# Shaping a minibinder against a polymerase/histidinol phosphatase domain

The target is a polymerase/histidinol phosphatase N-terminal domain-containing protein from Eubacteriales. Its site consists mostly of loops, with one helical edge, and mixes charged and nonpolar side chains. The binder is a helical protein of 94 residues.

Target sequence: MIKHLTADLHTHTDVSKHGYSTVYENIMAAKAAGLSYIGISNHGPAHEDGAPEGHFRNLRILPEIVEGIRVYRGAELNITDYNGSIDLSGDTMKDRLDYTIASFHDEVILPGTKEDHTRAYLNVAANPLVDIIGHSGTKCFTYDYERVIPEFGKYGKAVEINEATFHVRKESRENCMRIARLCAIHKVFVMVNSDAHFCKLVGVFPNALEMLEAINFPEELIVNGDGKRLETWLQRKKLQKEQGT

Starting binder: MLKKRLRKIVRRILKYALKMKSMEGDAKDRDEARKLIEELFKEGEKVSLDELAEILEEELEKVADDEEERDQLRRIVKLLKRRIKEYRKRRRRR

Structure prediction before any mutation:
Amino acid sequence: MIKHLTADLHTHTDVSKHGYSTVYENIMAAKAAGLSYIGISNHGPAHEDGAPEGHFRNLRILPEIVEGIRVYRGAELNITDYNGSIDLSGDTMKDRLDYTIASFHDEVILPGTKEDHTRAYLNVAANPLVDIIGHSGTKCFTYDYERVIPEFGKYGKAVEINEATFHVRKESRENCMRIARLCAIHKVFVMVNSDAHFCKLVGVFPNALEMLEAINFPEELIVNGDGKRLETWLQRKKLQKEQGT
Amino acid sequence: MLKKRLRKIVRRILKYALKMKSMEGDAKDRDEARKLIEELFKEGEKVSLDELAEILEEELEKVADDEEERDQLRRIVKLLKRRIKEYRKRRRRR
């Protein structure tokens, strides 16, 4: 049973227009929550409230360690079409970020058919510049879980279990549970993240942890349950980007 | 006559969009929604942004059956408004 996670890699700052905390406030909140790692992952530029590419290119000025917390430079990127295109340049993703999240948002693209979403996710799975599959239990972007989740595993992606998703309708919780069970079956990594838009929500994942406990999810498949596992996984993803681009 | 046509186009877009958001739409529904959105962008140039925003908000209220649908449609209308602004910006730059 996982009682505590070591990292939160899906946090927003006030650079996302609907975020309400600074980078420093999020880092201090991670410290207060007992985390060792935080990632700064504002929305990409295709989102109305997202950051321009220059924000992501300049994250390199953040020290690696602040107040004892390891700070990773990230992005929550938008999937912009049903071929799996994402909204930052390859150079920025490869050279300026430690990790990337790719997500569908209905503020960015009108939902399509299940087949449209499935095709997009298969292409995202094969994209070496994408590390984490963001909040894919969202009902309006339902995909063929049985077909796609093994492909996420094949390419070493982590499937996000997103705390904010549990605040939506009951159907989204059921989707998240189905996805997590398939991840367990196919030995696909998951990552539990807050999707915090206010610093006090950093490191707060009670519903996600409750769901994983309810299905007896294997602790070894939770990437951010152990600091060495997280660091090893991130290094493997970095090598993959250097070799695949 | 133009506004009446625009209201009809908007209403159809909103109904197709709800169908797609509920995962009840098929490829035909998606393609029709795309075609209607393109028509909205072109015909919408004939009215001000304020007039078009008013039409979008008014048709939203007519289509919504409950607060859940209203919230979904509000997000759809927000997306359409952004796309309309982007469409007009690209045409002015040419």

All structures and outcomes here are computed, so every statement about binding is a prediction from a modeled interface, not a measurement. Each variant changes the binder and is compared with the best design so far, initially the starting sequence.

## Helix 4 and its surroundings

Q: How does a variant with A17R, R30E and L79V, in helices 1, 2 and 4, fare?

A: Predicted binding is much weaker, with no reliable pose. Ala17 only grazes the target, but Arg30 pairs with target Asp116, which glutamate would likely repel. Valine may also be too short to replace Leu79 against target Val108, Ile109 and Leu110.

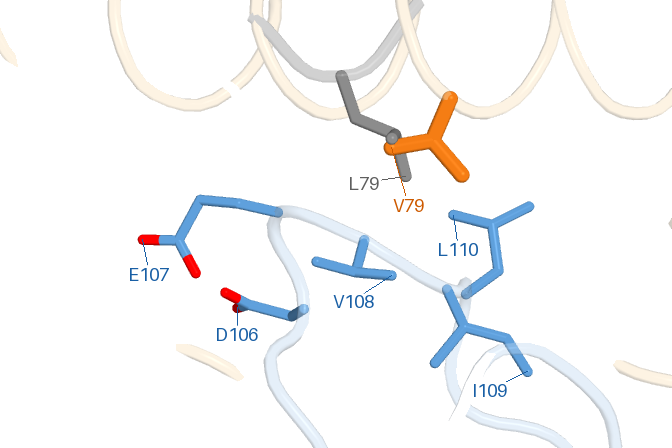
L79V beside target Val108, Ile109 and Leu110, with old side chains gray, new ones orange and target residues blue. These views use one predicted model apiece and draw its polar contacts as dashes; the description keeps to bonds found in a majority of the models.

Q: What about K21R in helix 1, with E68Q and K78R in helix 4?

A: The variant ranks far worse and cannot be placed confidently. The original residues form salt bridges to target Asp106, Arg169 and Glu48, respectively. Only E68Q removes a charge, but the culprit is unclear.

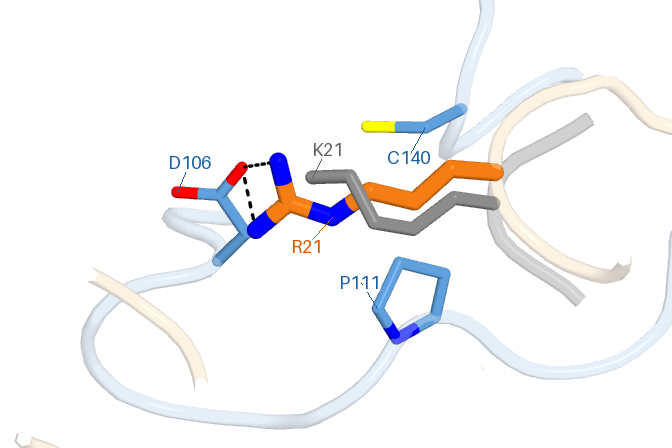
K21R near target Asp106, Pro111 and Cys140.

Q: What follows from G25V in a loop, with K78H and R83V?

A: They are predicted to be very damaging, leaving the pose uncertain. Gly25 has little contact, but mostly neutral histidine is a poor substitute for Lys78 opposite target Glu48. Valine cannot make Arg83's hydrogen bond to the target's Val108 backbone.

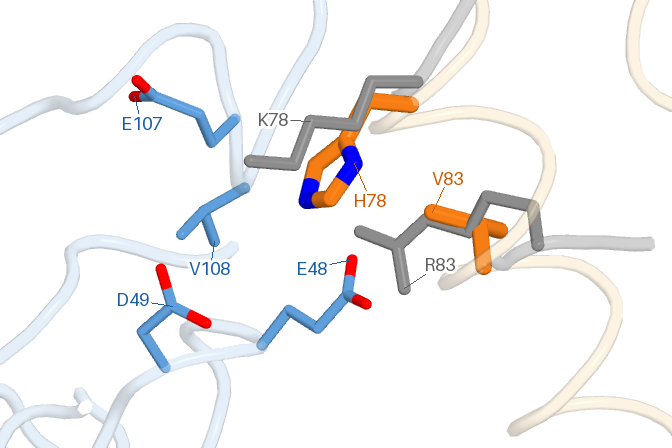
K78H and R83V near target Glu48 and Val108.

Q: How do R30N, K78N and L79M compare?

A: They are expected to reduce affinity sharply, and no dependable pose emerges. The asparagines remove the charges facing target Asp116 and Glu48, which may matter more than the modest swap to methionine.

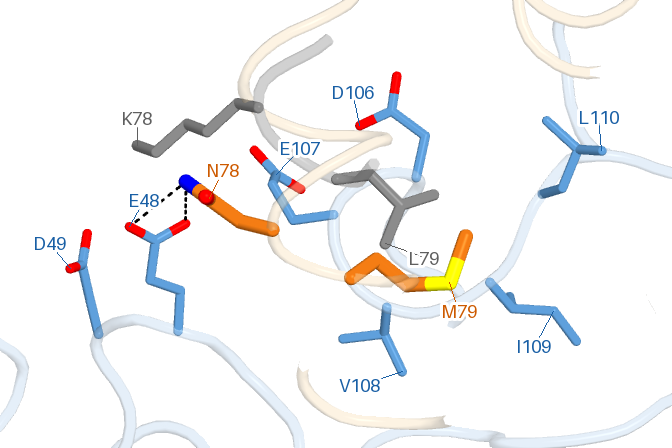
L79M and K78N near target Glu48, Val108, Ile109 and Leu110.

Q: What happens with E68I, R75Q and R82L, all in helix 4?

A: Predicted binding is far weaker, without a credible pose. Neutral residues cannot keep Glu68's salt bridge to target Arg169 or Arg75's to Asp106 and Glu107. Leucine also lacks Arg82's hydrogen bonds to the target backbone at Pro45 and Ala46.

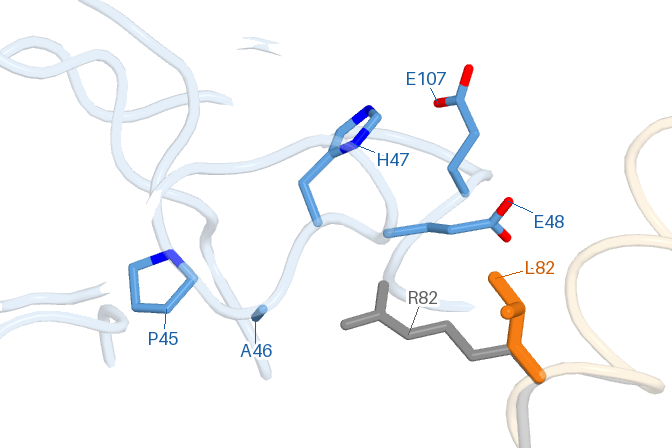
R82L, overlaid on the earlier pose, near target Pro45, Ala46 and Glu48.

Q: And R75K with K78R?

A: The pair ranks better and becomes the best design so far. Lys75 still bridges to target Asp106 and Glu107, and Arg78 to Glu48. Keeping both charges suits these acids, though unchanged contacts do not explain the gain.

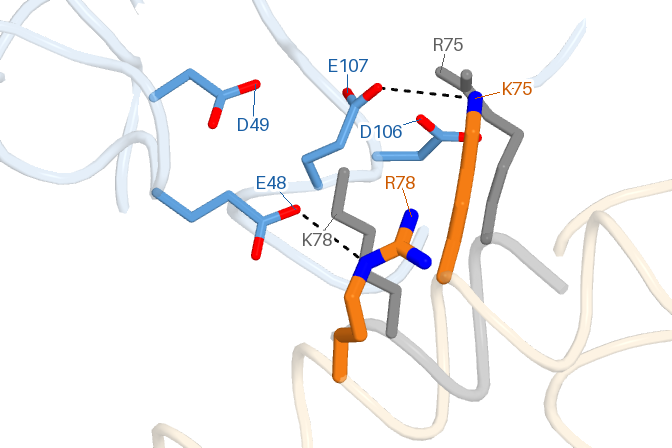
R75K and K78R facing target Glu48, Asp106 and Glu107.

## The binder's loop and helix 2

Q: What do A17V, E68S and the loop change M23R do?

A: They are expected to hurt badly, and the pose becomes unreliable. Met23 nestles against target Lys114, His117, Cys140 and Thr142, where arginine's charge may be unwelcome. The other positions contribute less: Ala17 rests on target Leu110, and Glu68 now only brushes Arg169.

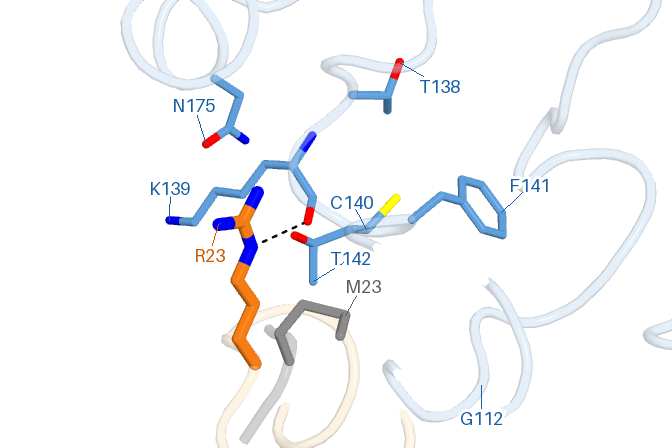
M23R near target Lys139, Cys140, Phe141 and Thr142.

Q: What comes of A33R in helix 2, with Q72F and K75R?

A: Predicted binding is stronger, and all three are carried forward. Two positions without stable contacts join the interface. Arg33 lies against target Leu110 and hydrogen-bonds to Tyr82 and the Pro111 backbone, while Phe72 covers Asp106 and Pro111. The restored Arg75 bridges only to target Asp106, and binder Lys21 leaves Asp106 and Pro111. The added contacts plausibly outweigh these losses.

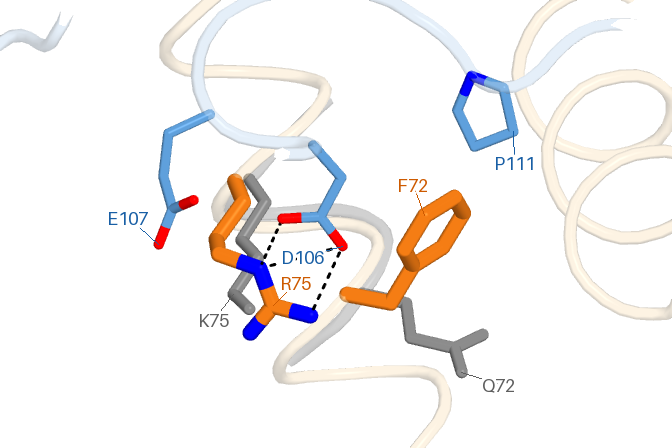
K75R and Q72F beside target Asp106, Glu107 and Pro111.

Q: How does the design respond to S22W, A27V and R33H?

A: It ranks much worse, with no trustworthy pose. Histidine probably cannot reach Arg33's partners. Ser22 and Ala27 only skim target Lys139 and Thr113, though added bulk there could also interfere.

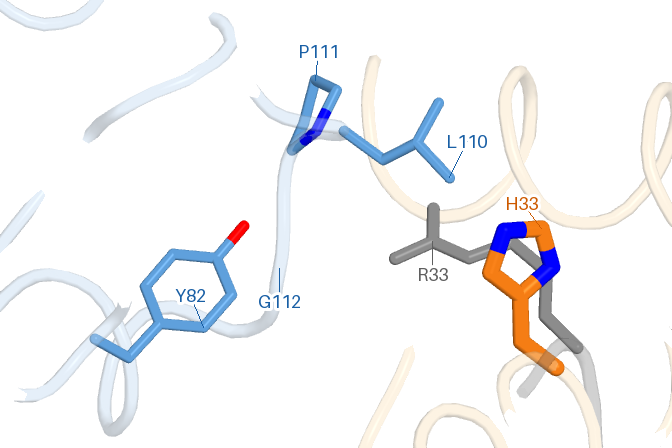
R33H near target Tyr82, Leu110 and Pro111.

Q: What about S22K with R33V?

A: The pair is expected to reduce affinity. Val33 keeps contact with target Leu110 but loses both hydrogen bonds, a likely cost. Lys22 finds no lasting partner, and binder Leu79 slips off target Leu110.

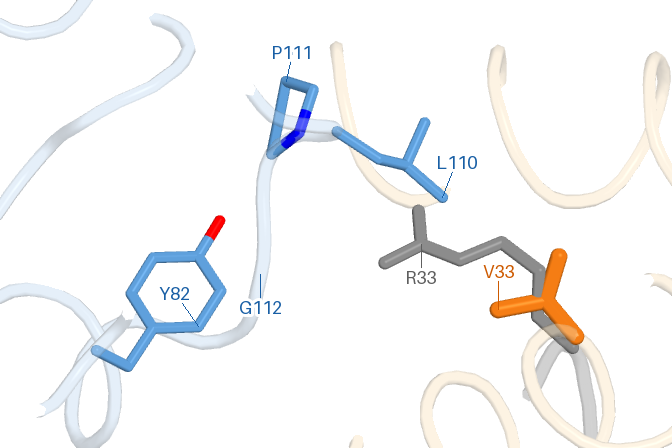
R33V beside target Tyr82, Leu110 and Pro111.

Q: Where do K21L, R33H and R82K lead?

A: Predicted binding is much weaker, and placement is uncertain. Lys21 now touches target Cys140, while binder Arg82 bridges to Glu48 and hydrogen-bonds to the Glu107 backbone. Lysine keeps that charge but offers fewer hydrogen-bonding options, and histidine again jeopardizes the bonds from position 33.

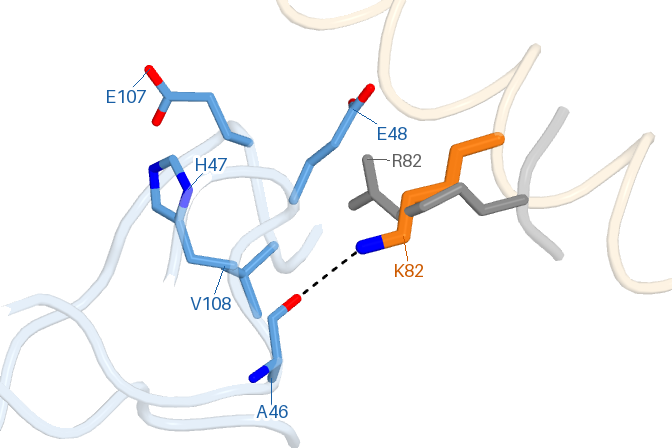
R82K near target Glu48 and Glu107.

Q: How do A27G and R33Y fare?

A: They are predicted to be highly damaging. Gly27 grazes target Thr113 just as alanine does. Tyr33 rests on target Leu110 but makes neither of arginine's hydrogen bonds, suggesting that packing alone is insufficient here.

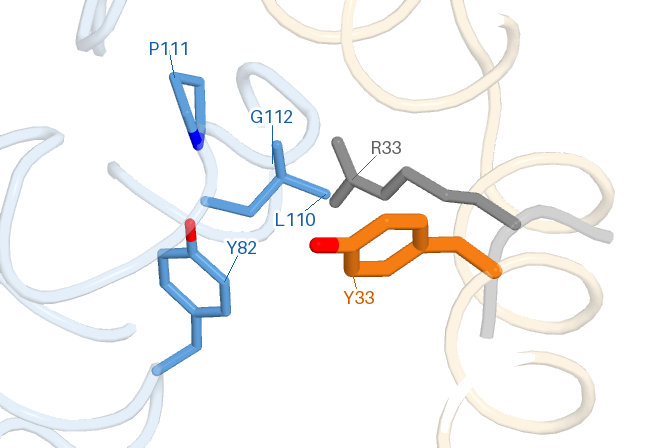
R33Y beside target Tyr82, Leu110 and Pro111.

## Helices 1 and 4 along the acidic loops

Q: What is the effect of E68Q, F72M and R75Y?

A: The variant ranks far worse. The binder shifts, and none of the new residues holds a contact. Gone are the salt bridges to target Arg169 and Asp106, Phe72's packing, and binder Arg82's backbone bond, suggesting that this stretch helps position helix 4.

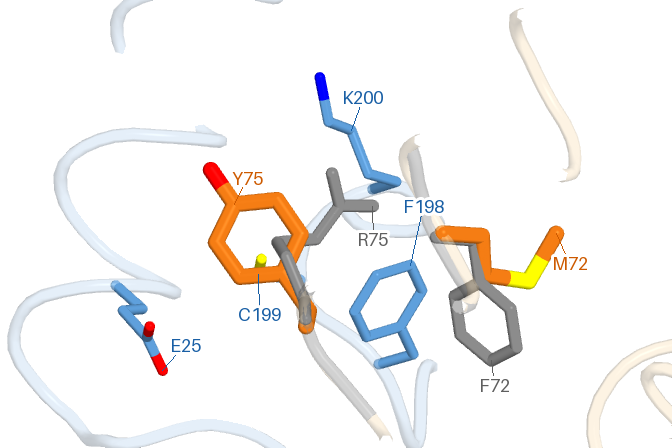
R75Y and F72M, with the old binder overlaid on the new pose, near target Glu25, Phe198, Cys199 and Lys200.

Q: What about K21P, E68D and R75L?

A: They are expected to hurt greatly, with no convincing pose. Proline may distort helix 1, aspartate shortens the reach to target Arg169, and leucine cannot pair with target Asp106.

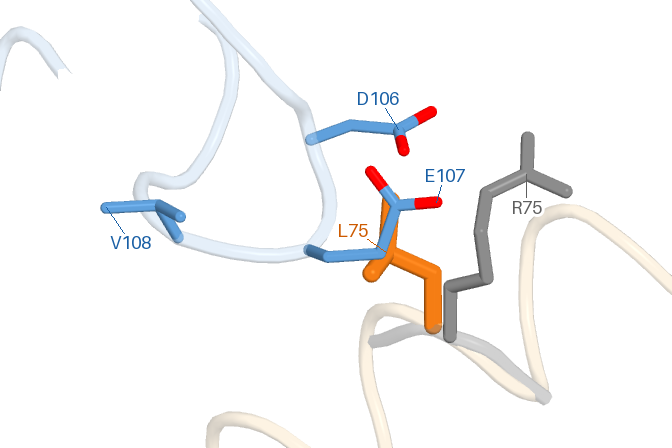
R75L, overlaid on the earlier pose, near target Asp106, Glu107 and Val108.

Q: What happens when D26G, in the loop, accompanies R78I?

A: Predicted binding is far weaker, and the pose is unresolved. Asp26 scarcely meets target Thr113, so losing Arg78's salt bridge to Glu48 seems the likelier cause, although glycine could loosen the loop.

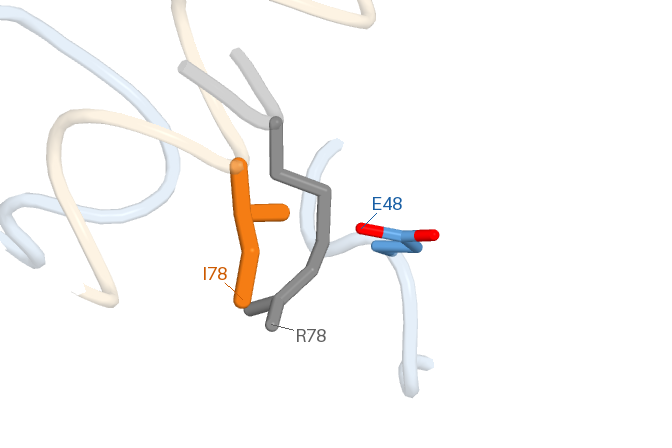
R78I near target Glu48.

Q: How do M20L and K21Y in helix 1, with I76A in helix 4, compare?

A: Together they are predicted to be advantageous, giving a new best design so far. Tyr21 keeps the contact with target Cys140 and adds Pro111, a good partner for an aromatic ring. Leu20 retains target Gly112 but loses Thr113, and Ala76 largely gives up isoleucine's contact with Leu110. Binder Arg30 gains packing on target Tyr82. No single change can take the credit.

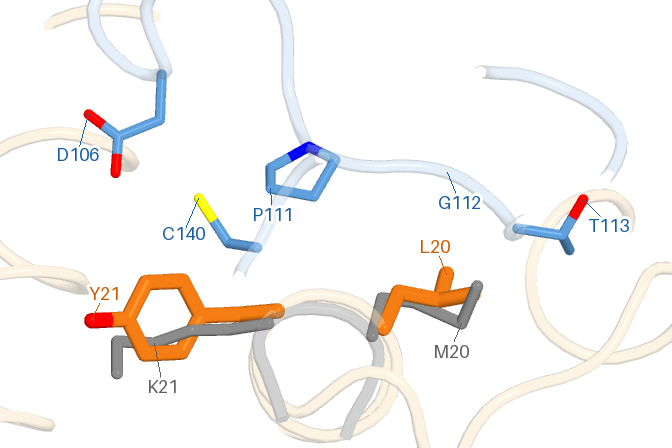
M20L and K21Y near target Pro111, Gly112, Thr113 and Cys140.

Q: What do R75M and R78K do?

A: They are expected to reduce affinity substantially. Lys78 keeps the bridge to target Glu48, but Met75 touches only Glu107, losing Asp106. Binder Arg83 also loses its bond to the Val108 backbone. The missing charge at 75 is the likelier cause.

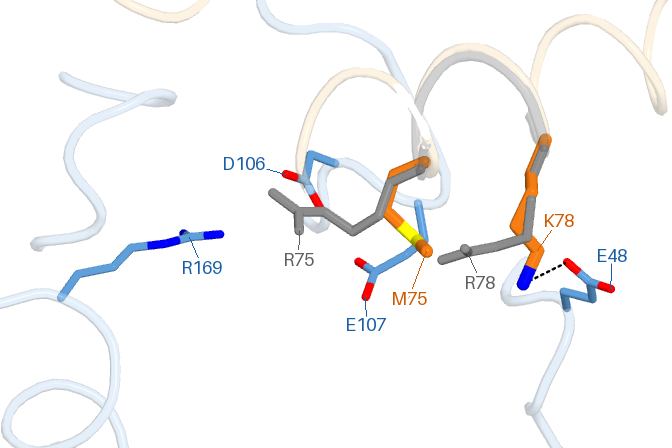
R75M and R78K near target Glu48, Asp106 and Glu107.

Q: And R75Y, R78Q and L79I?

A: The variant ranks much worse and has no reliable pose. The charges facing target Asp106 and Glu48 are removed, and isoleucine's different branching may disturb the fit along target Glu107 to Leu110.

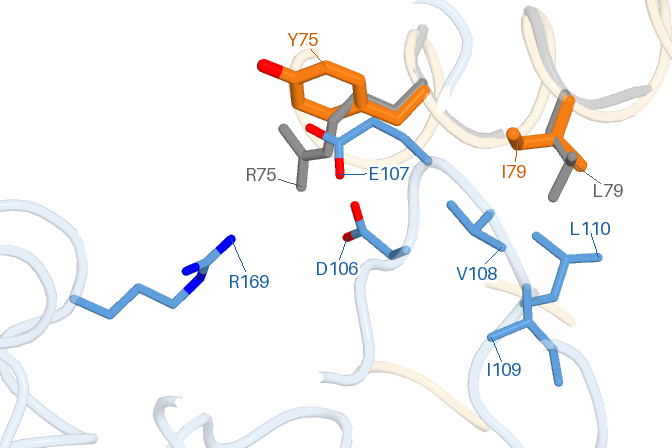
L79I and R75Y, overlaid on the earlier pose, near target Asp106 to Leu110.

## The whole interface

The overall best design carries M20L, K21Y, A33R, Q72F, I76A and K78R. It ranks far better than the start, and its interface is predicted with confidence.

Final binder: MLKKRLRKIVRRILKYALKLYSMEGDAKDRDERRKLIEELFKEGEKVSLDELAEILEEELEKVADDEEERDFLRRAVRLLKRRIKEYRKRRRRR

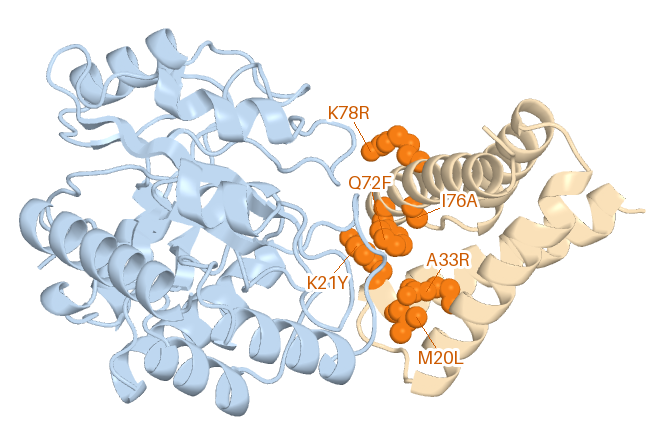
The final complex, with the target pale blue, the binder pale orange and side chains that differ from the start as orange spheres.

Because changes always come in groups, each position's preference is an inference. The predictions favor positive side chains at binder positions 75, 78 and 30, facing target Asp106, Glu48 and Asp116. They also favor arginines at 33, 82 and 83, which hydrogen-bond to the target backbone at Pro111, Glu107 and Val108.

For packing, they favor Leu79 along target Glu107 to Leu110, aromatic rings at 21 and 72 beside target Pro111, and Met23 against target Lys114, His117, Cys140 and Thr142. Leu20 and Ala76 are predicted to be tolerated alongside Tyr21.

Above all, the predictions argue against removing the positive charge at 75 or 78, or replacing Arg33 with a side chain that cannot make its hydrogen bonds: every variant that does so ranks worse.